# Designing a minibinder for the ribonuclease P protein

The target was the protein component of a bacterial ribonuclease P, the enzyme that trims tRNA precursors. The site spanned several helices and an exposed strand edge, mixing basic side chains with hydrophobic ones.

Target sequence: MLQKRYRLPPRLFNYIYDKGKKFRNEYGMLIATSYSSDITPKFGFVVSKKIGDAPDRHRMTRLLRVIVHESIEEFDLKDNGYIYEYIAFRFCDDYHELKKSFQKLLKKSIEYEKSNTLDN

Starting 92-residue binder: DLAEAARAIKAAAARLKPGETATLTLPLRDGGRDYVVAVEIEKDEDDDDDDYYLTVTVASNGDPDADARAVYALMGGLDDDFDFDFEIDFDD

This is the structural model for those sequences.
């Protein structure tokens, strides 16, 4: 499960949505921006009510938390200083499909982050 | 008033036991527009996480950007004391 230190505070959702770089596919949109107050990455989720009823939405949010927890380790993100918001467009309860889709967007954001380092 | 709406949500959340749900209908004013928002708060019980799900529904006024800004303004009034996952309708 995603540890609370990696959970995005509610007050930052608007900031990311307004300022962040958007990476999207058919399942959702990952929005990312640097945020210098803490090097610990933060992830928040927004799920549209159009995806399904409340049990289905909660299940997908729990899958996304697991996927993010795994992705932080797999991509070595624990000190990157970025904050993220993921907006789900489509229901998916298949762990492998959802993880693959999410990680495609995350990889794009990581490549963007590298190109924007101060050490060019 | 955004501050009053945020306080009502936090007070309702604080009273919930795991697995319980609270429903609120709140007036909200943003950008010179009046909204009525339906808010559903559920405290998660599935595992070790004490997470909340906050579902916000706003009647569309025909301007999706204005509707989204109103919801995000409400979210900005919430404290870090609660871990909310947001389930928001951004369509029409």
């Amino acid at each position: 499960m995603l540890q609370k230190r990696y959970r995005l505070p509610p007050r930052l959702f608007n900031y990311i949505y307004d300022k962040g770089k958007k990476f999207r596919n058919e399942y959702g949109m990952l929005i990312a921006t640097s945020y210098s107050s803490d090097i610990t990455p933060k992830f928040g989720f927004v799920v549209s009510k159009k995806i399904g009823d409340a049990p289905d939405r909660h299940r997908m949010t729990r899958l996304l938390r697991v996927i993010v927890h795994e992705s932080i380790e797999e991509f070595d993100l624990k000190d990157n200083g970025y904050i993220y918001e993921y907006i789900a467009f489509r229901f998916c309860d298949d762990y492998h499909e959802l993880k693959k889709s999410f990680q495609k967007l995350l990889k794009k954001s990581i490549e963007y982050e590298k190109s924007n380092t101060l050490d060019n | 008033d955004l501050a009053e709406a945020a306080r009502a949500i936090k007070a309702a959340a604080a009273r919930l036991k795991p697995g319980e749900t609270a429903t609120l209908t709140l007036p909200l004013r943003d950008g010179g527009r009046d909204y009525v928002v339906a808010v559903e708060i559920e405290k998660d019980e599935d595992d070790d996480d004490d997470d909340y799900y906050l579902t916000v529904t706003v009647a569309s006024n025909g301007d999706p950007d204005a509707d989204a800004r109103a919801v995000y303004a409400l979210m900005g009034g919430l404290d870090d004391d609660f871990d909310f996952d947001f389930e928001i309708d951004f369509d029409d």

All structures and binding outcomes here were computed, and none was measured. The starting binder had no reliably predicted position on the target. Every swap below was made in the binder.

## Design 1

Think of Glu42 to Asn with Asp50 to Ile as a predicted upgrade to binding. The binder now settled into place, with Asn42, on its second strand, against target His58. Ile50 made no consistent contact. Both swaps removed a negative charge, but their effects could not be separated. Both were kept.

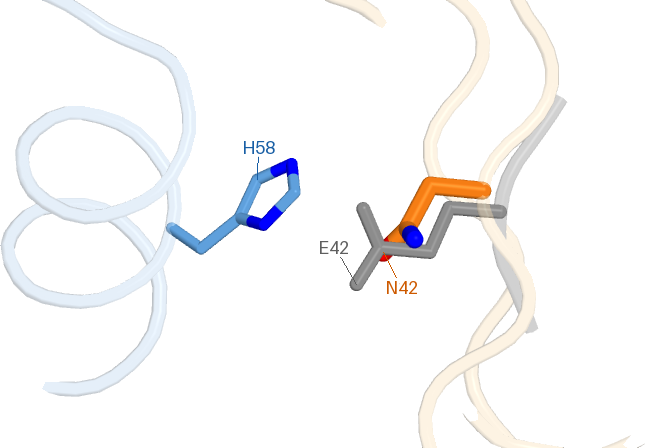
Glu42 to Asn beside target His58, with the old side chain gray, the new one orange and target residues blue. Dashes in these pictures mark polar contacts in a single prediction; some don't hold up in repeat predictions, and the text doesn't count them.

## Design 2

The sequence containing Tyr53 to Trp and Asp81 to Glu was predicted to bind about as tightly as the best design so far. On the third strand, Trp53 covered target His58 and Thr61 as Tyr had, while loop position 81 stayed clear. Binder Asp79 gained a salt bridge to target Arg11, but Phe86 lost its backbone hydrogen bond to target Val47. Neither swap was kept.

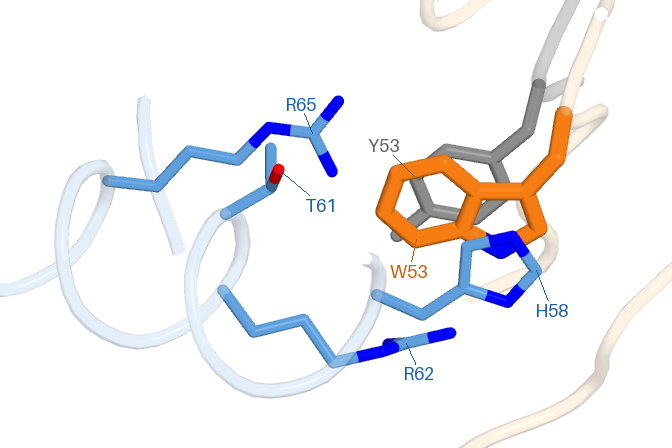
Tyr53 to Trp near target His58, Thr61, Arg62 and Arg65.

## Design 3

Asp51 to Asn with Thr55 to Val seemed to diminish predicted affinity sharply, and no dependable binding mode remained. On the third strand, Asp51 had formed salt bridges with target Arg7 and Arg65, and Thr55 had rested on target Lys49. Removing a charge between arginines was a plausible cause, though Val55 could have contributed.

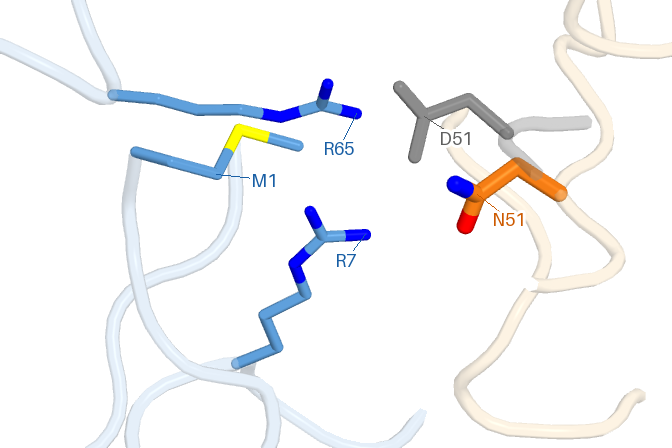
Asp51 to Asn, laid onto the earlier pose, near target Met1, Arg7 and Arg65.

## Design 4

According to the prediction, the variant with Thr57 to Gln, Leu78 to Arg and Asp92 to Ser bound far worse, with no clear placement. Binder Thr57 had hydrogen-bonded to target Lys49, while loop residues Leu78 and Asp92 had grazed target Pro10 and Lys50. Adding an arginine and removing an acid may have suited this basic surface poorly.

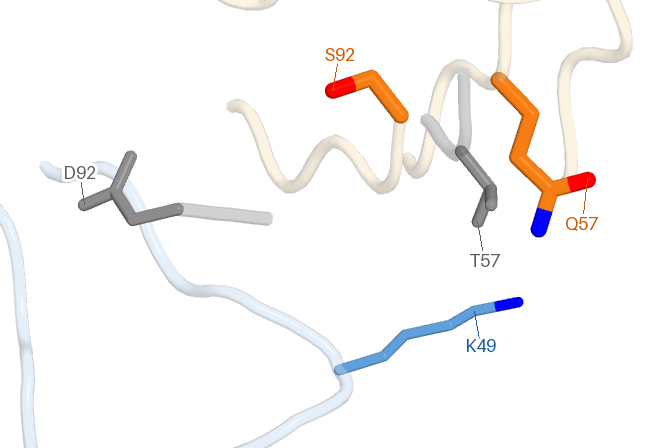
Thr57 to Gln and Asp92 to Ser, with target Lys49.

## Design 5

Gly76 to Ala was binding-neutral in the model. In the binder's second helix, Gly76 had only brushed target Pro10 and Arg11, whereas the new methyl group leaned on Arg11. Meanwhile, binder Asp83 stopped packing against target Lys4. The swap was not retained here.

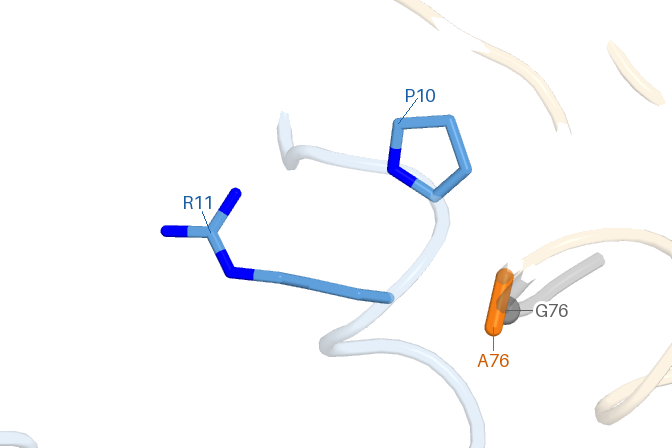
Gly76 to Ala beside target Pro10 and Arg11.

## Design 6

The variant with Leu78 to Ile, Asp83 to Glu and Glu87 to Ile was thought to leave the binder less able to bind, and its predicted position became uncertain. Leu78 had skimmed target Pro10, and Asp83 had paired with target Lys4. Glu87, on the fourth strand, had a salt bridge to target Arg57 and a hydrogen bond to His58. Ile could supply neither, making it a reasonable but unproven suspect.

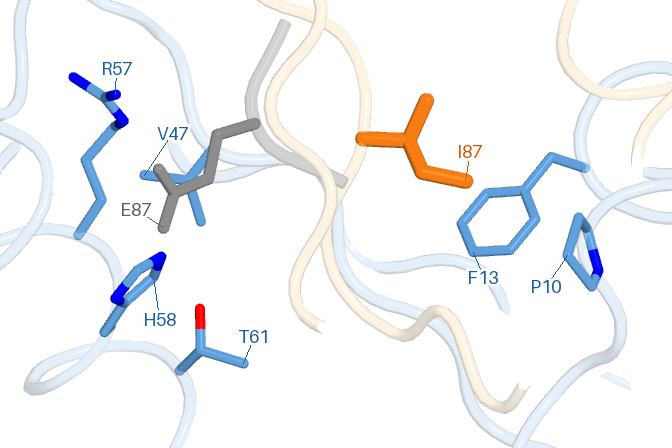
Glu87 to Ile, with target Val47, Arg57, His58 and Thr61 among the residues drawn.

## Design 7

Think of Gly76 to Ala, Asp81 to Glu and Asp92 to Gln together as a computed step up in binding. Ala76 again met target Arg11, Glu81 had no lasting contact, and Gln92 grazed target Lys50 as Asp had. These contacts did not explain the gain, especially since Ala76 alone had been neutral. All three were carried forward.

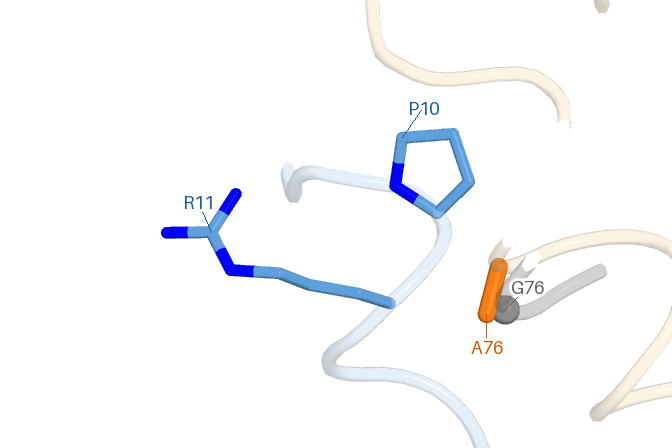
Gly76 to Ala next to target Pro10 and Arg11.

## Design 8

The sequence containing Tyr53 to Trp, Phe82 to Ile and Phe86 to Leu was predicted to bind more loosely. Trp53 preserved the packing on target His58 and Thr61, and Ile82 came just within reach of target Pro10. On the fourth strand, Leu86 still met target Phe13 but lacked Phe86's packing on Pro10 and backbone bond to Val47. That loss may have outweighed new salt bridges to target Arg7 and Arg11.

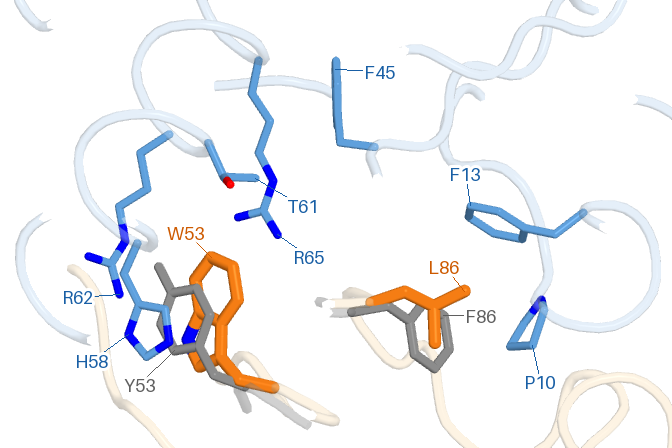
Phe86 to Leu and Tyr53 to Trp, with target residues including Pro10, Phe13, His58 and Thr61.

## Design 9

Asp85 to Pro seemed to cut predicted affinity severely, leaving the binder without a settled position. Asp85 had lain against target Thr61 and formed a salt bridge with Arg65. Proline offered no polar partner for that arginine and, with its constrained backbone, probably distorted the fourth strand right beside its pairing with the target.

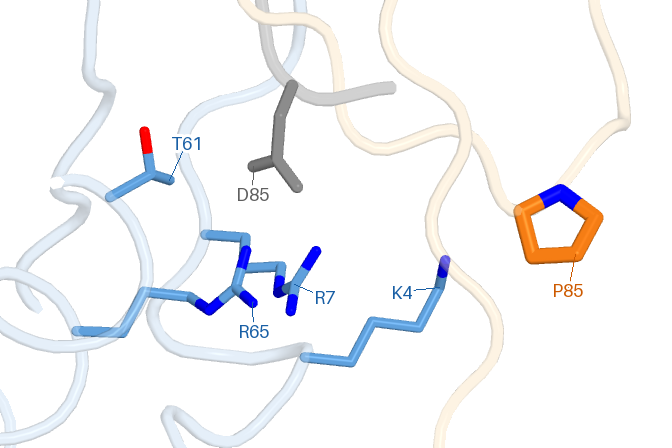
Asp85 to Pro, laid onto the earlier pose, near target Lys4, Arg7, Thr61 and Arg65.

## Design 10

According to the prediction, combining Asp46 to Asn, Met75 to Arg and Asp89 to Glu made binding far worse, and no trustworthy placement emerged. Asp46 had been at the fringe of target Arg62, Met75 against target Phe13, and Asp89 against target Lys49. Putting a positive charge by a hydrophobic patch on a basic protein may have hurt, but no swap was tested alone.

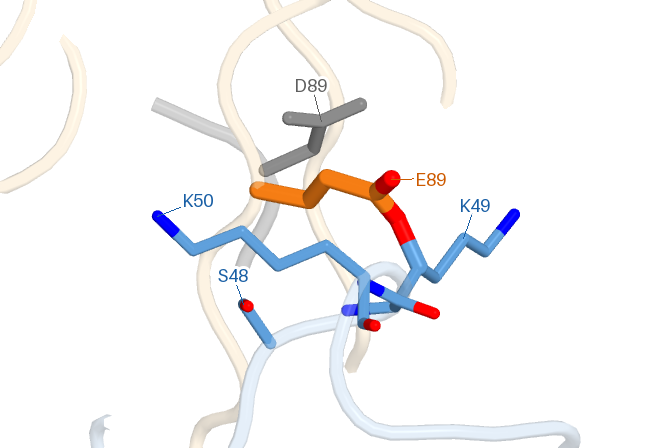
Asp89 to Glu near target Ser48, Lys49 and Lys50.

## Design 11

The combination of Asp46 to Phe, Asp49 to Glu and Val56 to Tyr was neutral for predicted binding. Phe46 lay against target Arg62, which Asp had hardly reached. The longer Glu49 packed against target Met1 and formed a salt bridge with Arg7, while position 56 lost its faint touch on target Lys49. The added contacts brought no net benefit, so none of these swaps was kept.

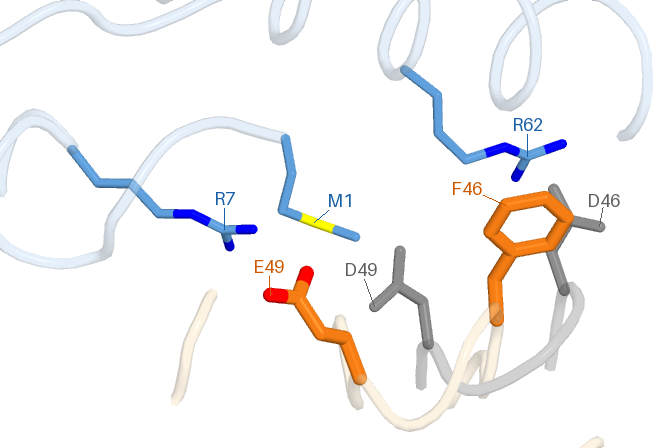
Asp49 to Glu and Asp46 to Phe near target Met1, Arg7 and Arg62.

## Design 12

The variant with Asn42 to Ala, Tyr53 to Thr and Asp79 to Ile was expected to be much less able to bind, and could not be placed reliably. Asn42 and Asp79 had only skimmed target His58 and Pro10, respectively, but Tyr53 had covered target His58 and Thr61. Thr was perhaps too small for that job, though the other swaps remained suspects.

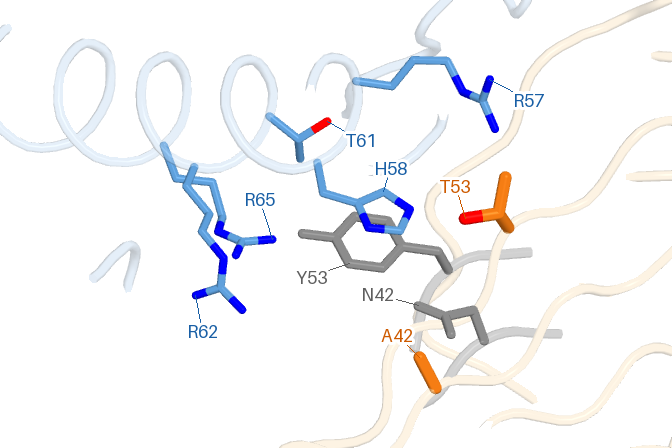
Tyr53 to Thr and Asn42 to Ala, laid onto the earlier pose, near target residues including His58 and Thr61.

## Design 13

Think of Ala68 to Leu, Met75 to Val and Asp85 to Asn as a joint upgrade to predicted binding. On the second helix, Leu68 reached target Tyr17, which Ala had not, while Val75 left target Phe13 and just brushed Pro10. Asn85 stayed on target Thr61 and replaced the salt bridge to Arg65 with a hydrogen bond, so a charge there appeared dispensable.

Elsewhere, binder Tyr72 gained packing on target Val46 and Asp89 paired with target Lys50, although hydrogen bonds to target Lys49 and His58 disappeared. Extra hydrophobic contact may have driven the gain. All three swaps were kept.

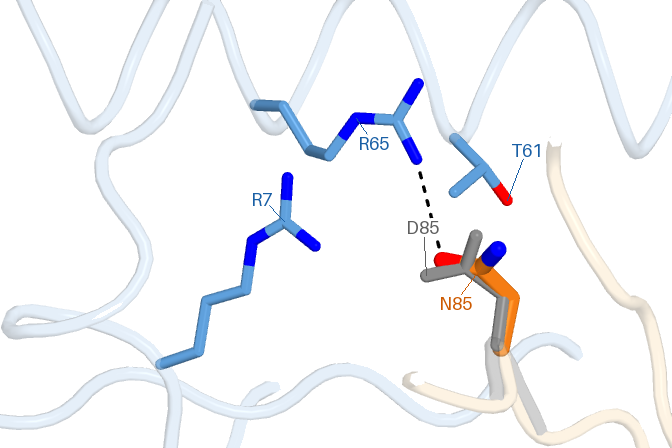
Asp85 to Asn near target Arg7, Thr61 and Arg65.

## Design 14

The sequence containing Asp49 to Ser, Asn85 to Arg and Glu87 to Met bound far more loosely in the model. Position 49 stayed out of contact, but Arg85 brought positive charge close to target Arg7 and Arg65. Met87 packed broadly yet gave up the salt bridge to target Arg57. The binder shifted, breaking salt bridges from its Asp44 and Asp46 to target Arg62 and from Asp51 to Arg65. Charge mismatch was the likely explanation.

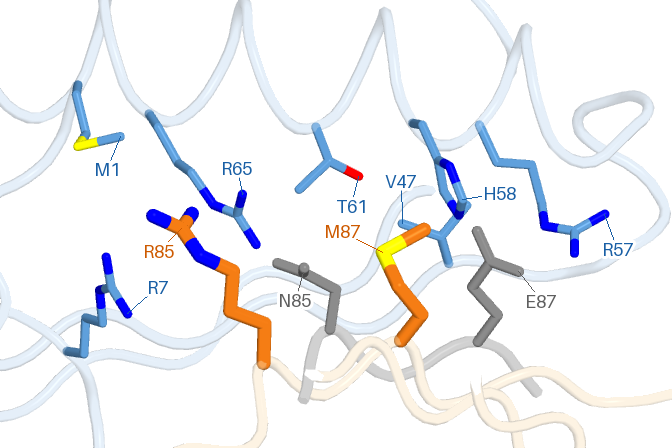
Glu87 to Met and Asn85 to Arg, with target residues including Arg7, Arg57 and Arg65.

## Design 15

Glu40 to Asp with Glu87 to Pro seemed to weaken predicted affinity greatly. Asp40 made only a new glancing contact with target Lys49. Pro87 touched target Val47 and Arg57 but could form no salt bridge. Its neighbor Phe86 lost the backbone bond to Val47, and binder Asp89 lost its pairing with target Lys50. Proline probably disturbed the strand more than new polar contacts elsewhere could offset.

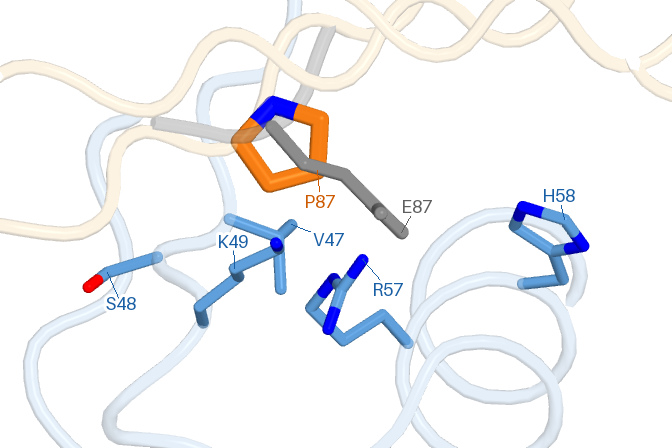
Glu87 to Pro near target Val47, Ser48, Lys49, Arg57 and His58.

## Design 16

According to the prediction, the Tyr72 to His variant bound worse than the best design so far. From the second helix, Tyr72 had nestled among target Phe13, Asn14, Tyr17, Val46 and Glu85. His kept the hydrogen bond to Glu85 but no longer reached Asn14 or Val46, and binder Asp65 lost its hydrogen bond to target Tyr17. The smaller, more polar ring apparently filled this spot less well.

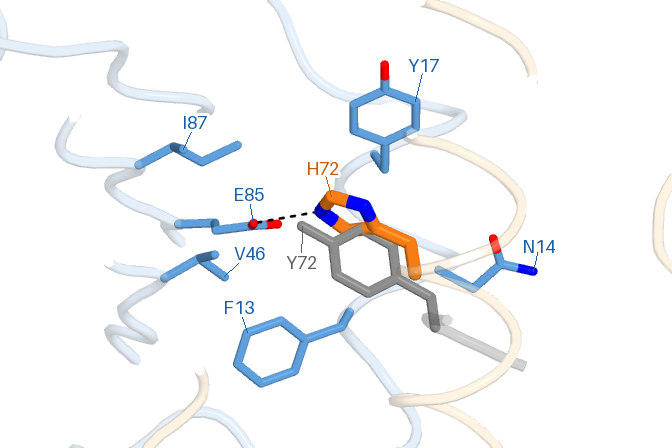
Tyr72 to His among target Phe13, Asn14, Tyr17, Val46, Glu85 and Ile87.

## Design 17

Tyr53 to Phe with Ala76 to Gly was binding-neutral by prediction. Phe53 still covered target His58 and Thr61 and also met Arg62, suggesting that the ring mattered more than the hydroxyl. Gly76 went back to brushing target Pro10 and Arg11. Tyr53 and Ala76 were retained.

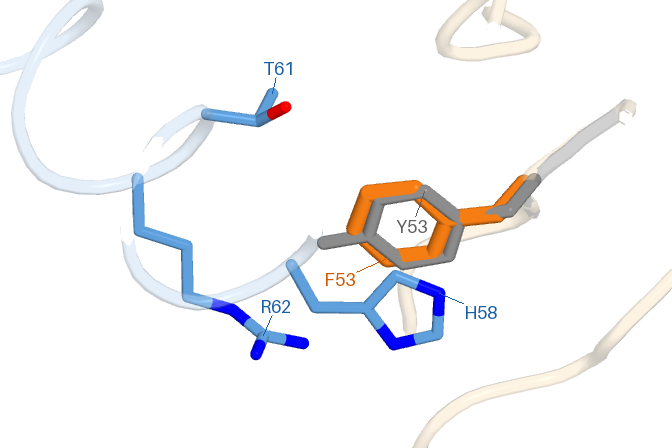
Tyr53 to Phe beside target His58, Thr61 and Arg62.

## Design 18

The Phe86 to Leu variant was predicted to leave the binder less able to bind. Leu86 kept the backbone bond to target Val47 but lost the packing on Pro10 and Phe13. A new hydrogen bond from binder Tyr53 to target Arg62 did not compensate. As in design 8, Leu seemed unable to cover the patch as the aromatic ring had.

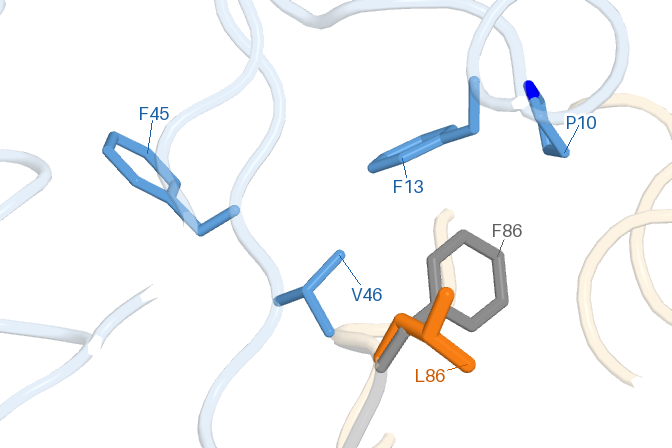
Phe86 to Leu near target Pro10, Phe13, Phe45 and Val46.

## Design 19

Think of Phe90 to Trp as a predicted upgrade to binding. Just beyond the fourth strand, Phe90 had scarcely reached target Lys50. Trp90 formed a backbone hydrogen bond with that lysine and packed against target Phe89, which binder Gln92 now also touched. The larger ring probably anchored the binder's tail. This swap was kept.

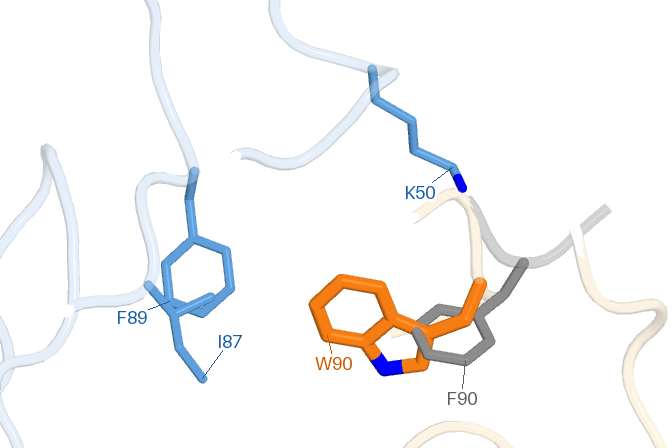
Phe90 to Trp near target Lys50, Ile87 and Phe89.

## The resulting binder

Design 19 was the best overall, with a confidently modelled interface and far better predicted binding than the start. It combined the swaps from designs 1, 7, 13 and 19.

Final sequence: DLAEAARAIKAAAARLKPGETATLTLPLRDGGRDYVVAVEINKDEDDDDIDYYLTVTVASNGDPDADLRAVYALVAGLDDEFDFNFEIDWDQ

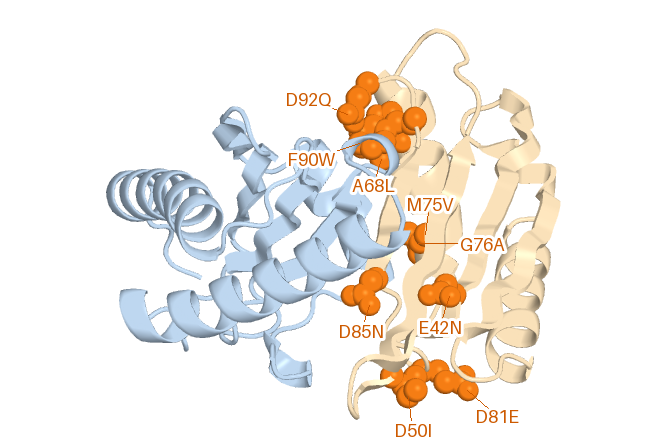
The final complex, with the target pale blue, the binder pale orange and side chains that differ from the start as orange spheres.

## What the predictions favored

The modelled interface centered on the binder's fourth strand, where Phe86 and Ile88 paired through their backbones with target Val47 and Lys49. Single swaps supported large aromatics at three binder positions: Phe86 on target Pro10 and Phe13, Tyr72 between target Phe13, Tyr17 and Val46, and Trp90 on target Phe89. Position 53 appeared to accept Tyr, Phe or Trp over target His58 and Thr61. On the binder's helix, Asp65, Leu68 and Arg69 surrounded target Tyr17, with Arg69 also pairing with target Asp18.

Binder acids met the target's basic residues: Asp44 and Asp46 with Arg62, Asp51 with Arg65, Asp83 with Arg7, Glu87 with Arg57, and Asp89 with Lys50. Every design that replaced Asp51 or Glu87 fared worse in prediction, though always with other swaps present. Position 85 could be Asp or Asn facing target Arg65.

The predictions argued against proline in the pairing strand, smaller side chains at binder positions 72 and 86, and, less certainly, a small residue at 53 or new arginines facing the target's basic surface.